# Side-chain swaps in a nanobody against a cupin domain

The target was a cupin type-2 domain-containing protein from Chloroflexota.

Target sequence: MTILNKKDPEILGPGVERHEIVSGDTGADSLSVAEVNVDSDSTVPTHLHPTEEAMVITEGQLEAVIGDQVVSVSAGQTVYAPAGVKHGFKNISGSKASILAIFPTGKVERTLVD

Starting nanobody, numbered sequentially along its chain: QVQLVESGGGLVQAGGSLRLSCAASGIILKRFSNAWYRQDPGKQRALVARITVSGGIVYDDSVKGRFTISRDNAKNTVHLQMNSLKPEDTAVYYCNAFDLRKNRDYWGQGTQVTVSS

The predicted pose of the binder on its target:
């Protein structure tokens, strides 16, 4: 049994920080968990993964893209992206937003949509 | 191909009003997040007002109750009604359309708003 703290942030882009919590580096075979913090008016650029992802909104309100759909999401809701389906977020609130990202892999790969 | 053209800026006395308009061609504005940004000399553009694809509206705290963003889908335009103008509202105002699906911003050329005391 291992108690884990979030790591120092990785900068994913302007106003977007990712804090890894669980991954292959912490001994997980098939699990990654990270906290993503999004400043007001900042964007998590649309991207995709070779695996599915669950994105639990823990704070704030964002506009989310899933495939070609754009919807508003807020704290308490979860965005699910199947493998290979593009997704992204824009923080549409006046304060910070937070997302708990969960993957069925110990090593997360991402491909930006350009 | 894609053009956003702002109009309606100018010089106005404090307490006055202006209505900014942004006409779009090459895109259908309601499919995008639409915003007005302002830029002060030497600073980055700052959000003033946004109307999202989902229809949500966000204002910067400094303009709440004074400015109103709206979209006319039939004319493919976005507007910013600016009431009770203050000298600190002086800036270049830009129309923005953002395509979250493609991570792509479109910007107008900007329109100057100058509020004299």
């Amino acid at each position: 049994m291992t108690i884990l703290n979030k790591k120092d942030p990785e900068i994913l882009g302007p106003g977007v920080e990712r804090h890894e919590i669980v991954s292959g580096d912490t001994g997980a075979d098939s699990l990654s968990v990270a906290e993503v913090n999004v400043d007001s008016d900042s964007t998590v650029p649309t991207h995709l993964h070779p695996t599915e992802e669950a994105m639990v909104i823990t704070e704030g309100q964002l506009e989310a893209v899933i495939g070609d759909q754009v919807v508003s999401v807020s704290a308490g809701q979860t965005v699910y992206a199947p493998a290979g389906v593009k997704h992204g977020f824009k923080n549409i609130s006046g304060s910070k937003a937070s997302i708990l990202a969960i993957f069925p892999t110990g090593k997360v790969e991402r491909t930006l949509v350009d | 191909q894609v053009q956003l053209v702002e109009s309606g800026g100018g010089l106005v006395q404090a307490g006055g009003s202006l209505r900014l308009s942004c006409a779009a061609s090459g895109i259908i504005l309601k499919r995008f997040s639409n915003a007005w940004y302002r830029q002060d000399p030497g600073k980055q553009r700052a959000l003033v007002a946004r109307i999202t694809v989902s229809g949500g509206i966000v204002y910067d705290d400094s303009v709440k109750g004074r400015f109103t963003i709206s979209r006319d889908n039939a004319k493919n335009t976005v507007h910013l009604q600016m009431n009770s103008l203050k000298p600190e509202d002086t800036a270049v105002y830009y129309c923005n359309a953002f395509d979250l699906r493609k991570n792509r911003d479109y910007w107008g050329q900007g329109t100057q708003v100058t509020v004299s005391s």

Every structure and binding effect here was computed, not measured.

## 1. Arg50Glu

We began in the binder's CDR2 with Arg50Glu. The arginine formed a salt bridge with target Asp41 but also lay against the like-charged Lys90. The variant ranked about level with the start, which remained the current lead.

Glutamate paired with Lys90 instead, while binder Tyr37 lost its hydrogen bond to Asp41. Trading one charge partner for another probably left little net gain.

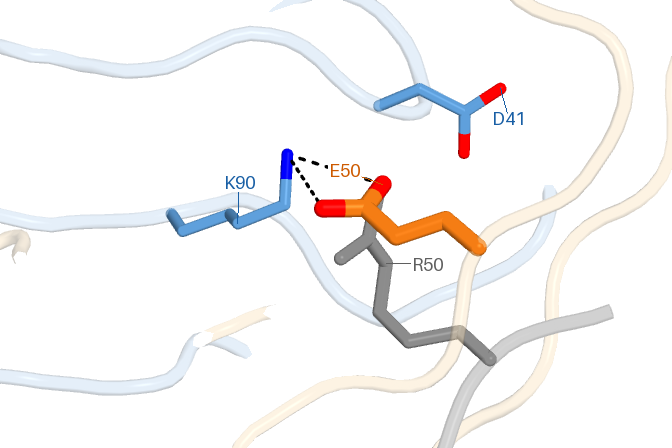
Arg50Glu beside target Asp41 and Lys90, with the old side chain gray, the new one orange and target residues blue. These views use one predicted model apiece and draw its polar contacts as dashes; the discussion ignores those that don't recur across predictions.

## 2. Arg101Tyr

In CDR3, Arg101Tyr replaced a residue that touched target Val70 and hydrogen-bonded to the backbone of Asp68. This was a far poorer predicted binder, and we kept the start.

No reliable pose emerged, so the contacts could not tell us why.

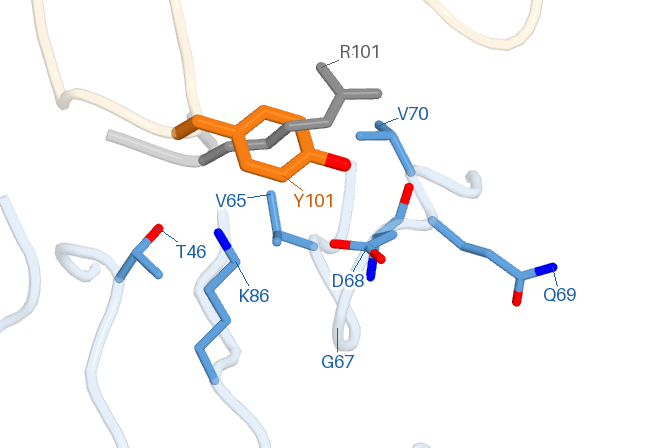
Arg101Tyr near target Val65, Asp68 and Val70.

## 3. Thr52Ala

Thr52Ala trimmed a CDR2 side chain resting on target Ile92. The variant came out ahead in the prediction and became the current lead.

Alanine still reached Ile92, while binder Val58 gained contact with target Ser93, and Arg101 with target Val65. The smaller residue may have let the surfaces settle closer.

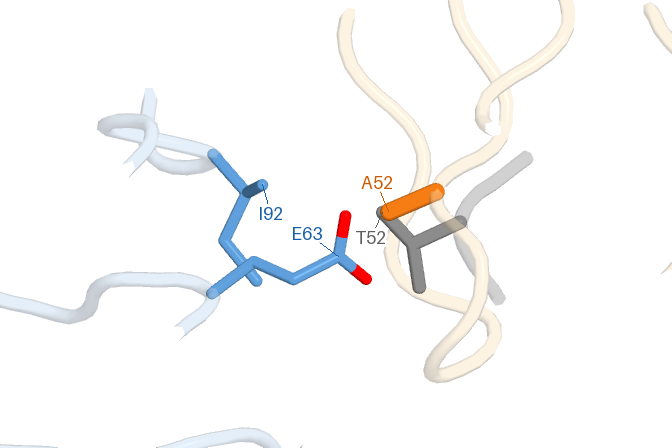
Thr52Ala with target Glu63 and Ile92.

## 4. Arg31Asn, Ser54Asp and Ile57Thr

This variant combined Arg31Asn in CDR1 with Ser54Asp and Ile57Thr in CDR2. Only Ser54 had steady contacts, touching target Ser72 and hydrogen-bonding to Glu63 through both backbone and side chain. The combination ranked lower and was dropped.

Asp54 bonded to Ser72 but lost Glu63, and the other new residues made no steady contact. Charge repulsion was a plausible cause, although this variant could not separate the swaps.

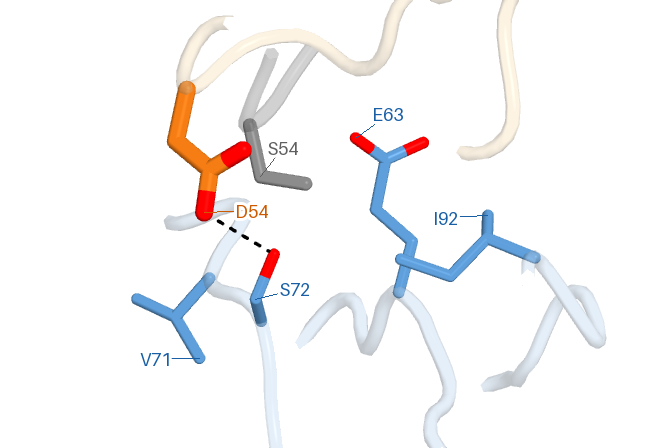
Ser54Asp near target Glu63 and Ser72.

## 5. Ala52Ile, Val53Lys and Arg101Glu

Next came Ala52Ile, Val53Lys and Arg101Glu. On the target, Ala52 had touched Ile92, Val53 had met Val70 and bonded through its backbone to Glu63, and Arg101 had lain across Val65, Asp68 and Val70. The variant fell far behind in the prediction.

It had no dependable pose. Glutamate near Asp68 might have been repelled, but any of the swaps could have been responsible.

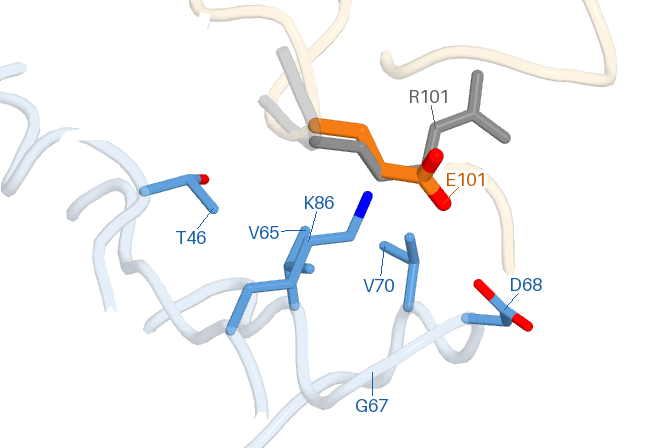
Arg101Glu near target Val65, Asp68 and Val70.

## 6. Leu100Asn

Leu100Asn put a polar group in CDR3, where leucine had nestled against target Val65, Gly88 and Phe89 and bonded through its backbone to Thr46. The result was a much poorer predicted binder.

Asparagine kept Thr46 and Val65 and added a hydrogen bond to Glu63, but lost Gly88 and Phe89. That bond apparently could not repay the lost hydrophobic packing.

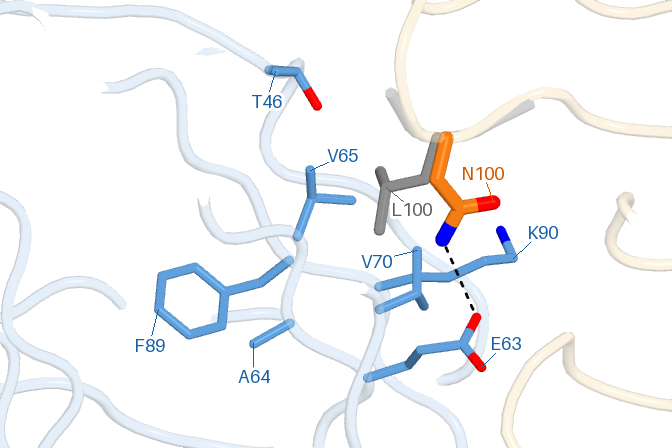
Leu100Asn among target Glu63, Val65 and Phe89.

## 7. Ser54Asp

Here Ser54Asp stood alone, replacing the serine that bonded to target Glu63 and touched Ser72. It ranked below the current lead.

Again aspartate bonded to Ser72 and abandoned Glu63, and binder Ala52 lost target Ile92. This swap was therefore enough to cause a setback, probably by placing an acid beside an acid.

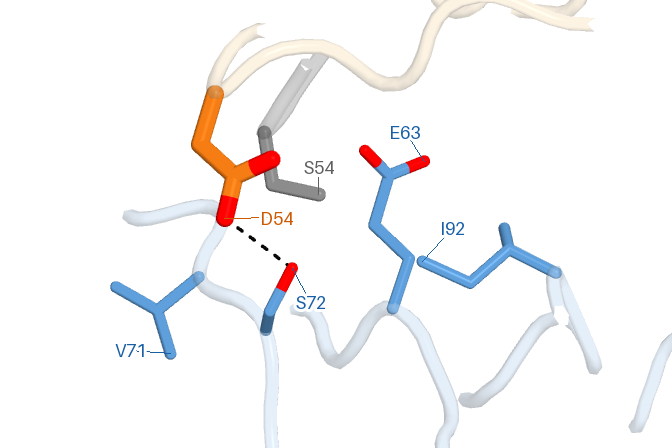
Ser54Asp with target Glu63, Ser72 and Ile92.

## 8. Phe98Leu

Phe98Leu removed a CDR3 ring that leaned on target Thr43 and Lys90. This gave a better predicted binder, and we carried it forward.

Leucine kept only Lys90, which binder Leu100 now touched too. A smaller hydrophobic group perhaps fitted more comfortably along the lysine's carbon chain.

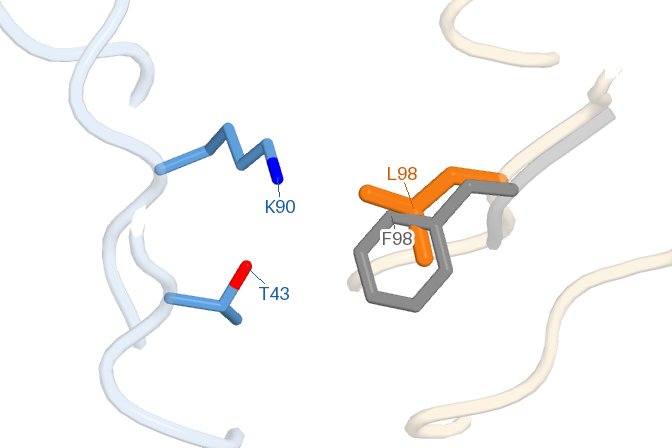
Phe98Leu beside target Thr43 and Lys90.

## 9. Phe32Leu, Gly56Ile and Ile57Thr

Phe32Leu in CDR1 joined Gly56Ile and Ile57Thr in CDR2. None of the original residues touched the target steadily. Together the swaps ranked higher, and all entered the current lead.

Ile56 now met target Ile92, while Leu32 and Thr57 made no steady contact. Binder Ser54 lost target Ser72, and Leu100 lost Lys90. The added hydrophobic contact was a plausible explanation, but no swap could be credited individually.

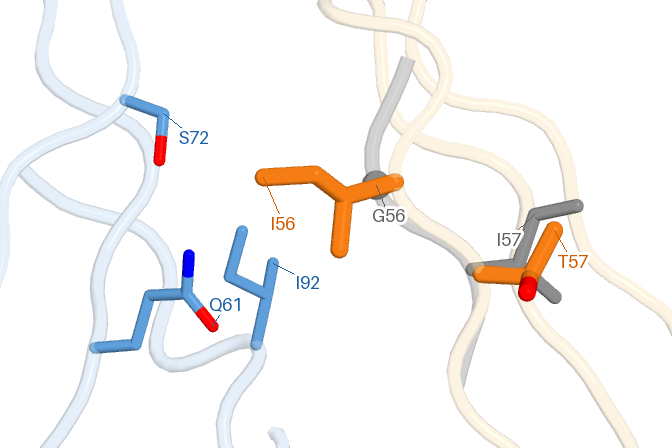
Gly56Ile and Ile57Thr near target Gln61, Ser72 and Ile92.

## 10. Val58Leu, Leu98Glu and Arg101Trp

We then tried Val58Leu, Leu98Glu and Arg101Trp. Val58 had touched target Ile92, Leu98 had touched Lys90, and Arg101 had covered Val65, Asp68 and Val70. In the prediction, this variant came out behind.

Glu98 gained a salt bridge to Lys90 and a hydrogen bond to Thr43. Trp101 kept arginine's contacts and bonded to the target's Gly67 backbone. However, Leu58 moved from Ile92 to Asp41, and binder Leu100 lost Phe89. The hydrophobic losses may have outweighed the polar gains.

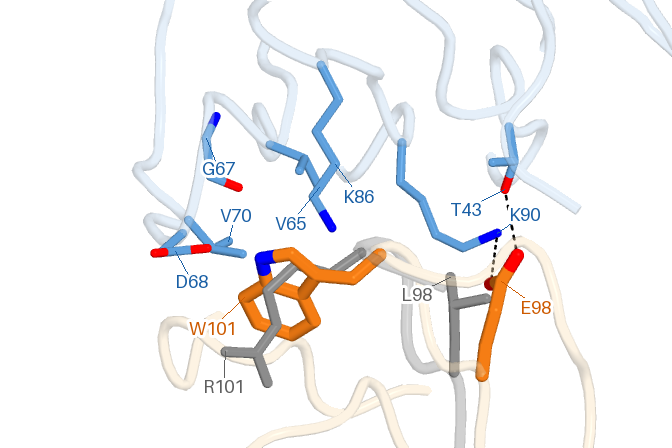
Arg101Trp and Leu98Glu with target Thr43, Gly67, Asp68 and Lys90.

## 11. Arg50Tyr, Leu100Trp and Asn103Ser

Arg50Tyr, Leu100Trp and Asn103Ser came together. Arg50 had paired with target Asp41, and Leu100 had met Thr46, Val65 and Phe89. Asn103, in CDR3, had touched Pro45 and bonded to the backbones of Thr46 and Val113. The variant ranked far lower.

It could not be placed reliably on the target. Tryptophan may have been too bulky, but the cause remained unresolved.

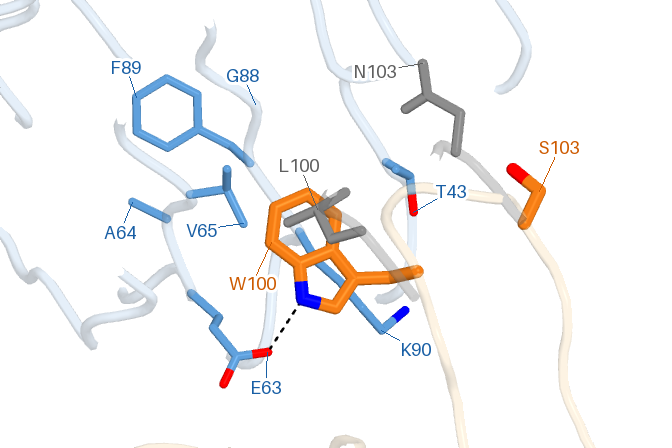
Leu100Trp and Asn103Ser, with target Val65, Gly88 and Phe89.

## 12. Ile56Phe

Ile56Phe enlarged a side chain that touched target Ile92. It proved a far poorer predicted binder than the current lead.

The ring kept Ile92 and also reached Gln61, so the contacts did not explain the drop. Its rigid bulk may have fitted badly.

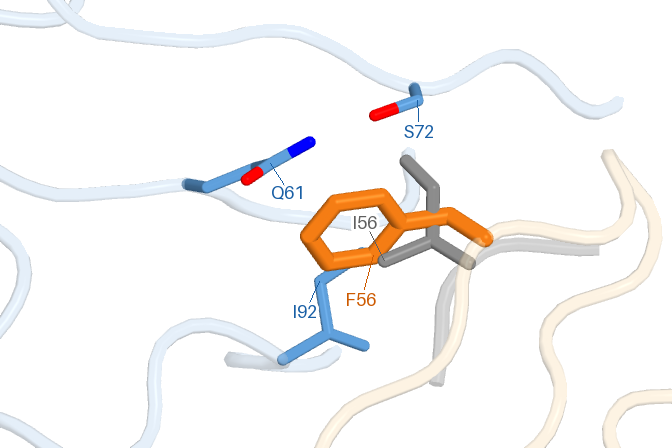
Ile56Phe between target Gln61 and Ile92.

## 13. Ser54Gly, Leu100Tyr and Arg101Lys

This variant carried Ser54Gly, Leu100Tyr and Arg101Lys. Ser54 had bonded through its backbone to target Glu63, Leu100 had met Thr46, Val65 and Phe89, and Arg101 had spanned Val65, Asp68 and Val70. The prediction put the variant well behind.

Gly54 preserved the backbone bond. Tyr100 bonded to Glu63 and reached Val70 and Lys90 but lost Phe89, while Lys101 held only Asp68. Disturbed CDR3 packing seemed likely, though the swaps were not isolated.

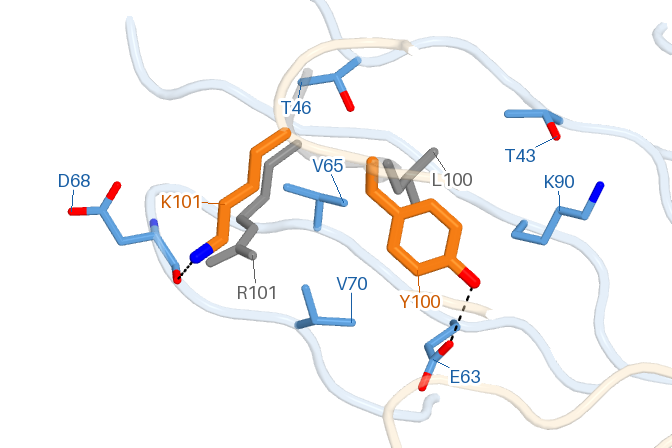
Leu100Tyr and Arg101Lys near target Glu63, Val65, Asp68 and Val70.

## 14. Ile56Val

Ile56Val shortened the residue lying against target Ile92. The ranking was essentially unchanged, and we retained isoleucine.

Valine made the same contact, suggesting that either compact, branched side chain suited this spot.

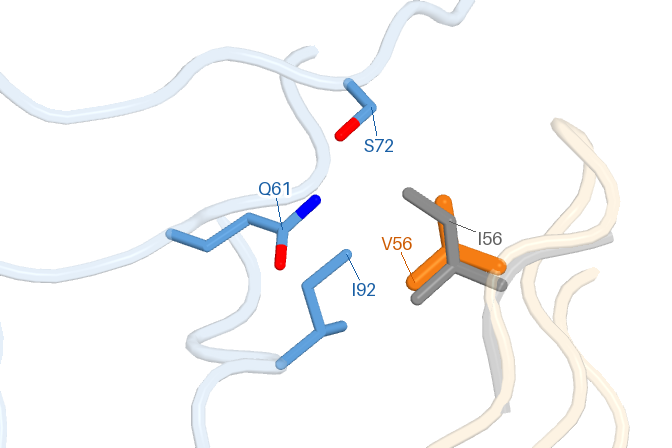
Ile56Val beside target Ile92.

## 15. Ala52Thr, Ser54His and Arg101Tyr

Ala52Thr, Ser54His and Arg101Tyr changed the residues touching, respectively, target Ile92, Glu63, and the patch of Val65, Asp68 and Val70. This was a poorer predicted binder.

Tyr101 kept arginine's contacts, so tyrosine there did not always prevent a pose. Thr52 additionally touched Glu63, and His54 left Glu63 to bond with the Val70 backbone. Binder Val53 stopped packing against Glu63, and Ile56 lost Ile92, suggesting that the larger residues had displaced CDR2.

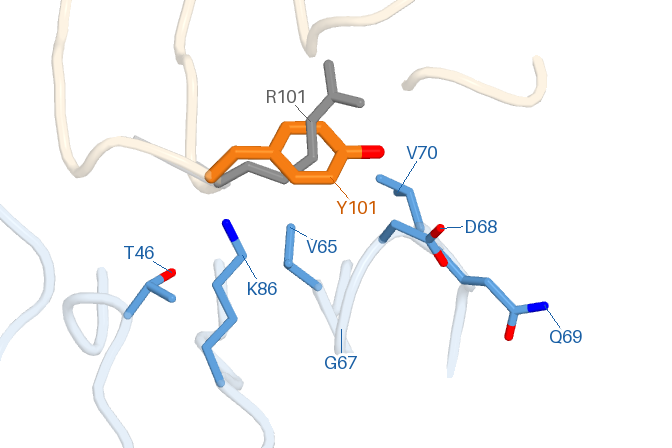
Arg101Tyr with target Val65, Asp68 and Val70.

## 16. Ser33Leu, Ala52Ile and Arg101Lys

Ser33Leu in CDR1 accompanied Ala52Ile and Arg101Lys. Ser33 had only grazed target Glu63, Ala52 had touched Ile92, and Arg101 had covered Val65, Asp68 and Val70. The combination ranked much lower.

Lys101 kept those contacts and bonded to the Asp68 backbone. Leu33 pressed against Glu63 and Lys90, and Ile52 against Glu63 and Ile92. Meanwhile, binder Ser54 lost its bond to Glu63, Val53 its packing there, and Ile56 its contact with Ile92. Crowding around Glu63 was a likely cause.

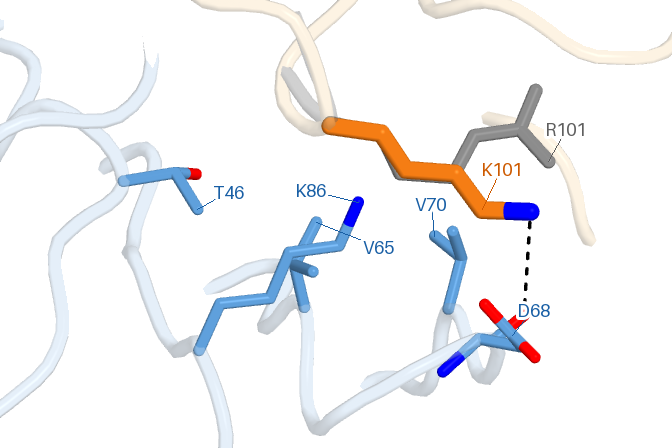
Arg101Lys near target Val65, Asp68 and Val70.

## 17. Leu100Phe

Leu100Phe replaced the leucine that met target Val65 and Phe89 and bonded through its backbone to Thr46. It came out far behind in the prediction.

The ring kept Thr46 and Val65 and reached Glu63, Val70 and Lys90, but lost Phe89. Binder Arg101 also lost Val65 and Val70. The site appeared to need leucine's shape as well as its hydrophobicity.

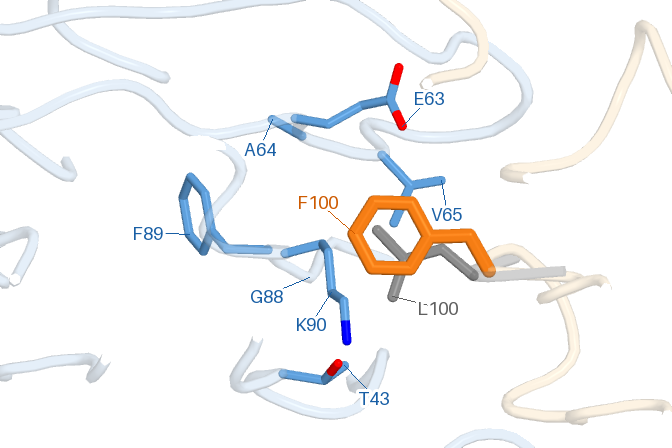
Leu100Phe among target Glu63, Val65, Phe89 and Lys90.

## What this target favors

The best design was variant 9, carrying Phe32Leu, Thr52Ala, Gly56Ile, Ile57Thr and Phe98Leu. It was a far better predicted binder than the start, with a confidently modelled interface.

Final sequence: QVQLVESGGGLVQAGGSLRLSCAASGIILKRLSNAWYRQDPGKQRALVARIAVSGITVYDDSVKGRFTISRDNAKNTVHLQMNSLKPEDTAVYYCNALDLRKNRDYWGQGTQVTVSS

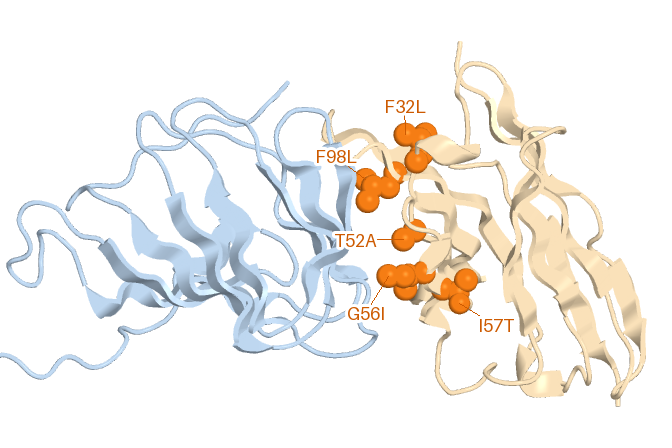
The final complex, with the target pale blue, the binder pale orange and side chains that differ from the start as orange spheres.

The predictions favored compact hydrophobic side chains against the target's strands. In CDR3, that meant Leu100 against target Val65 and Phe89, and Leu98 along Lys90. Around target Ile92, it meant alanine at binder position 52 and isoleucine or valine at 56, with Val58 alongside.

Polar contacts framed this packing. The backbones of binder Val53 and Ser54 held target Glu63, while Asn103 held the backbones of Thr46 and Val113. Framework Tyr37 and Leu47 joined Arg50 at target Asp41, although glutamate at 50 did about as well. Every variant that replaced Arg101, which lay over target Val65, Asp68 and Val70, ranked lower, though only tyrosine was tried alone.

The predictions argued against aspartate at binder position 54, phenylalanine at 56, and polar or aromatic residues at 100. Less certainly, they discouraged added bulk near target Glu63. New hydrogen bonds and salt bridges were no guarantee of a higher rank when existing packing was lost.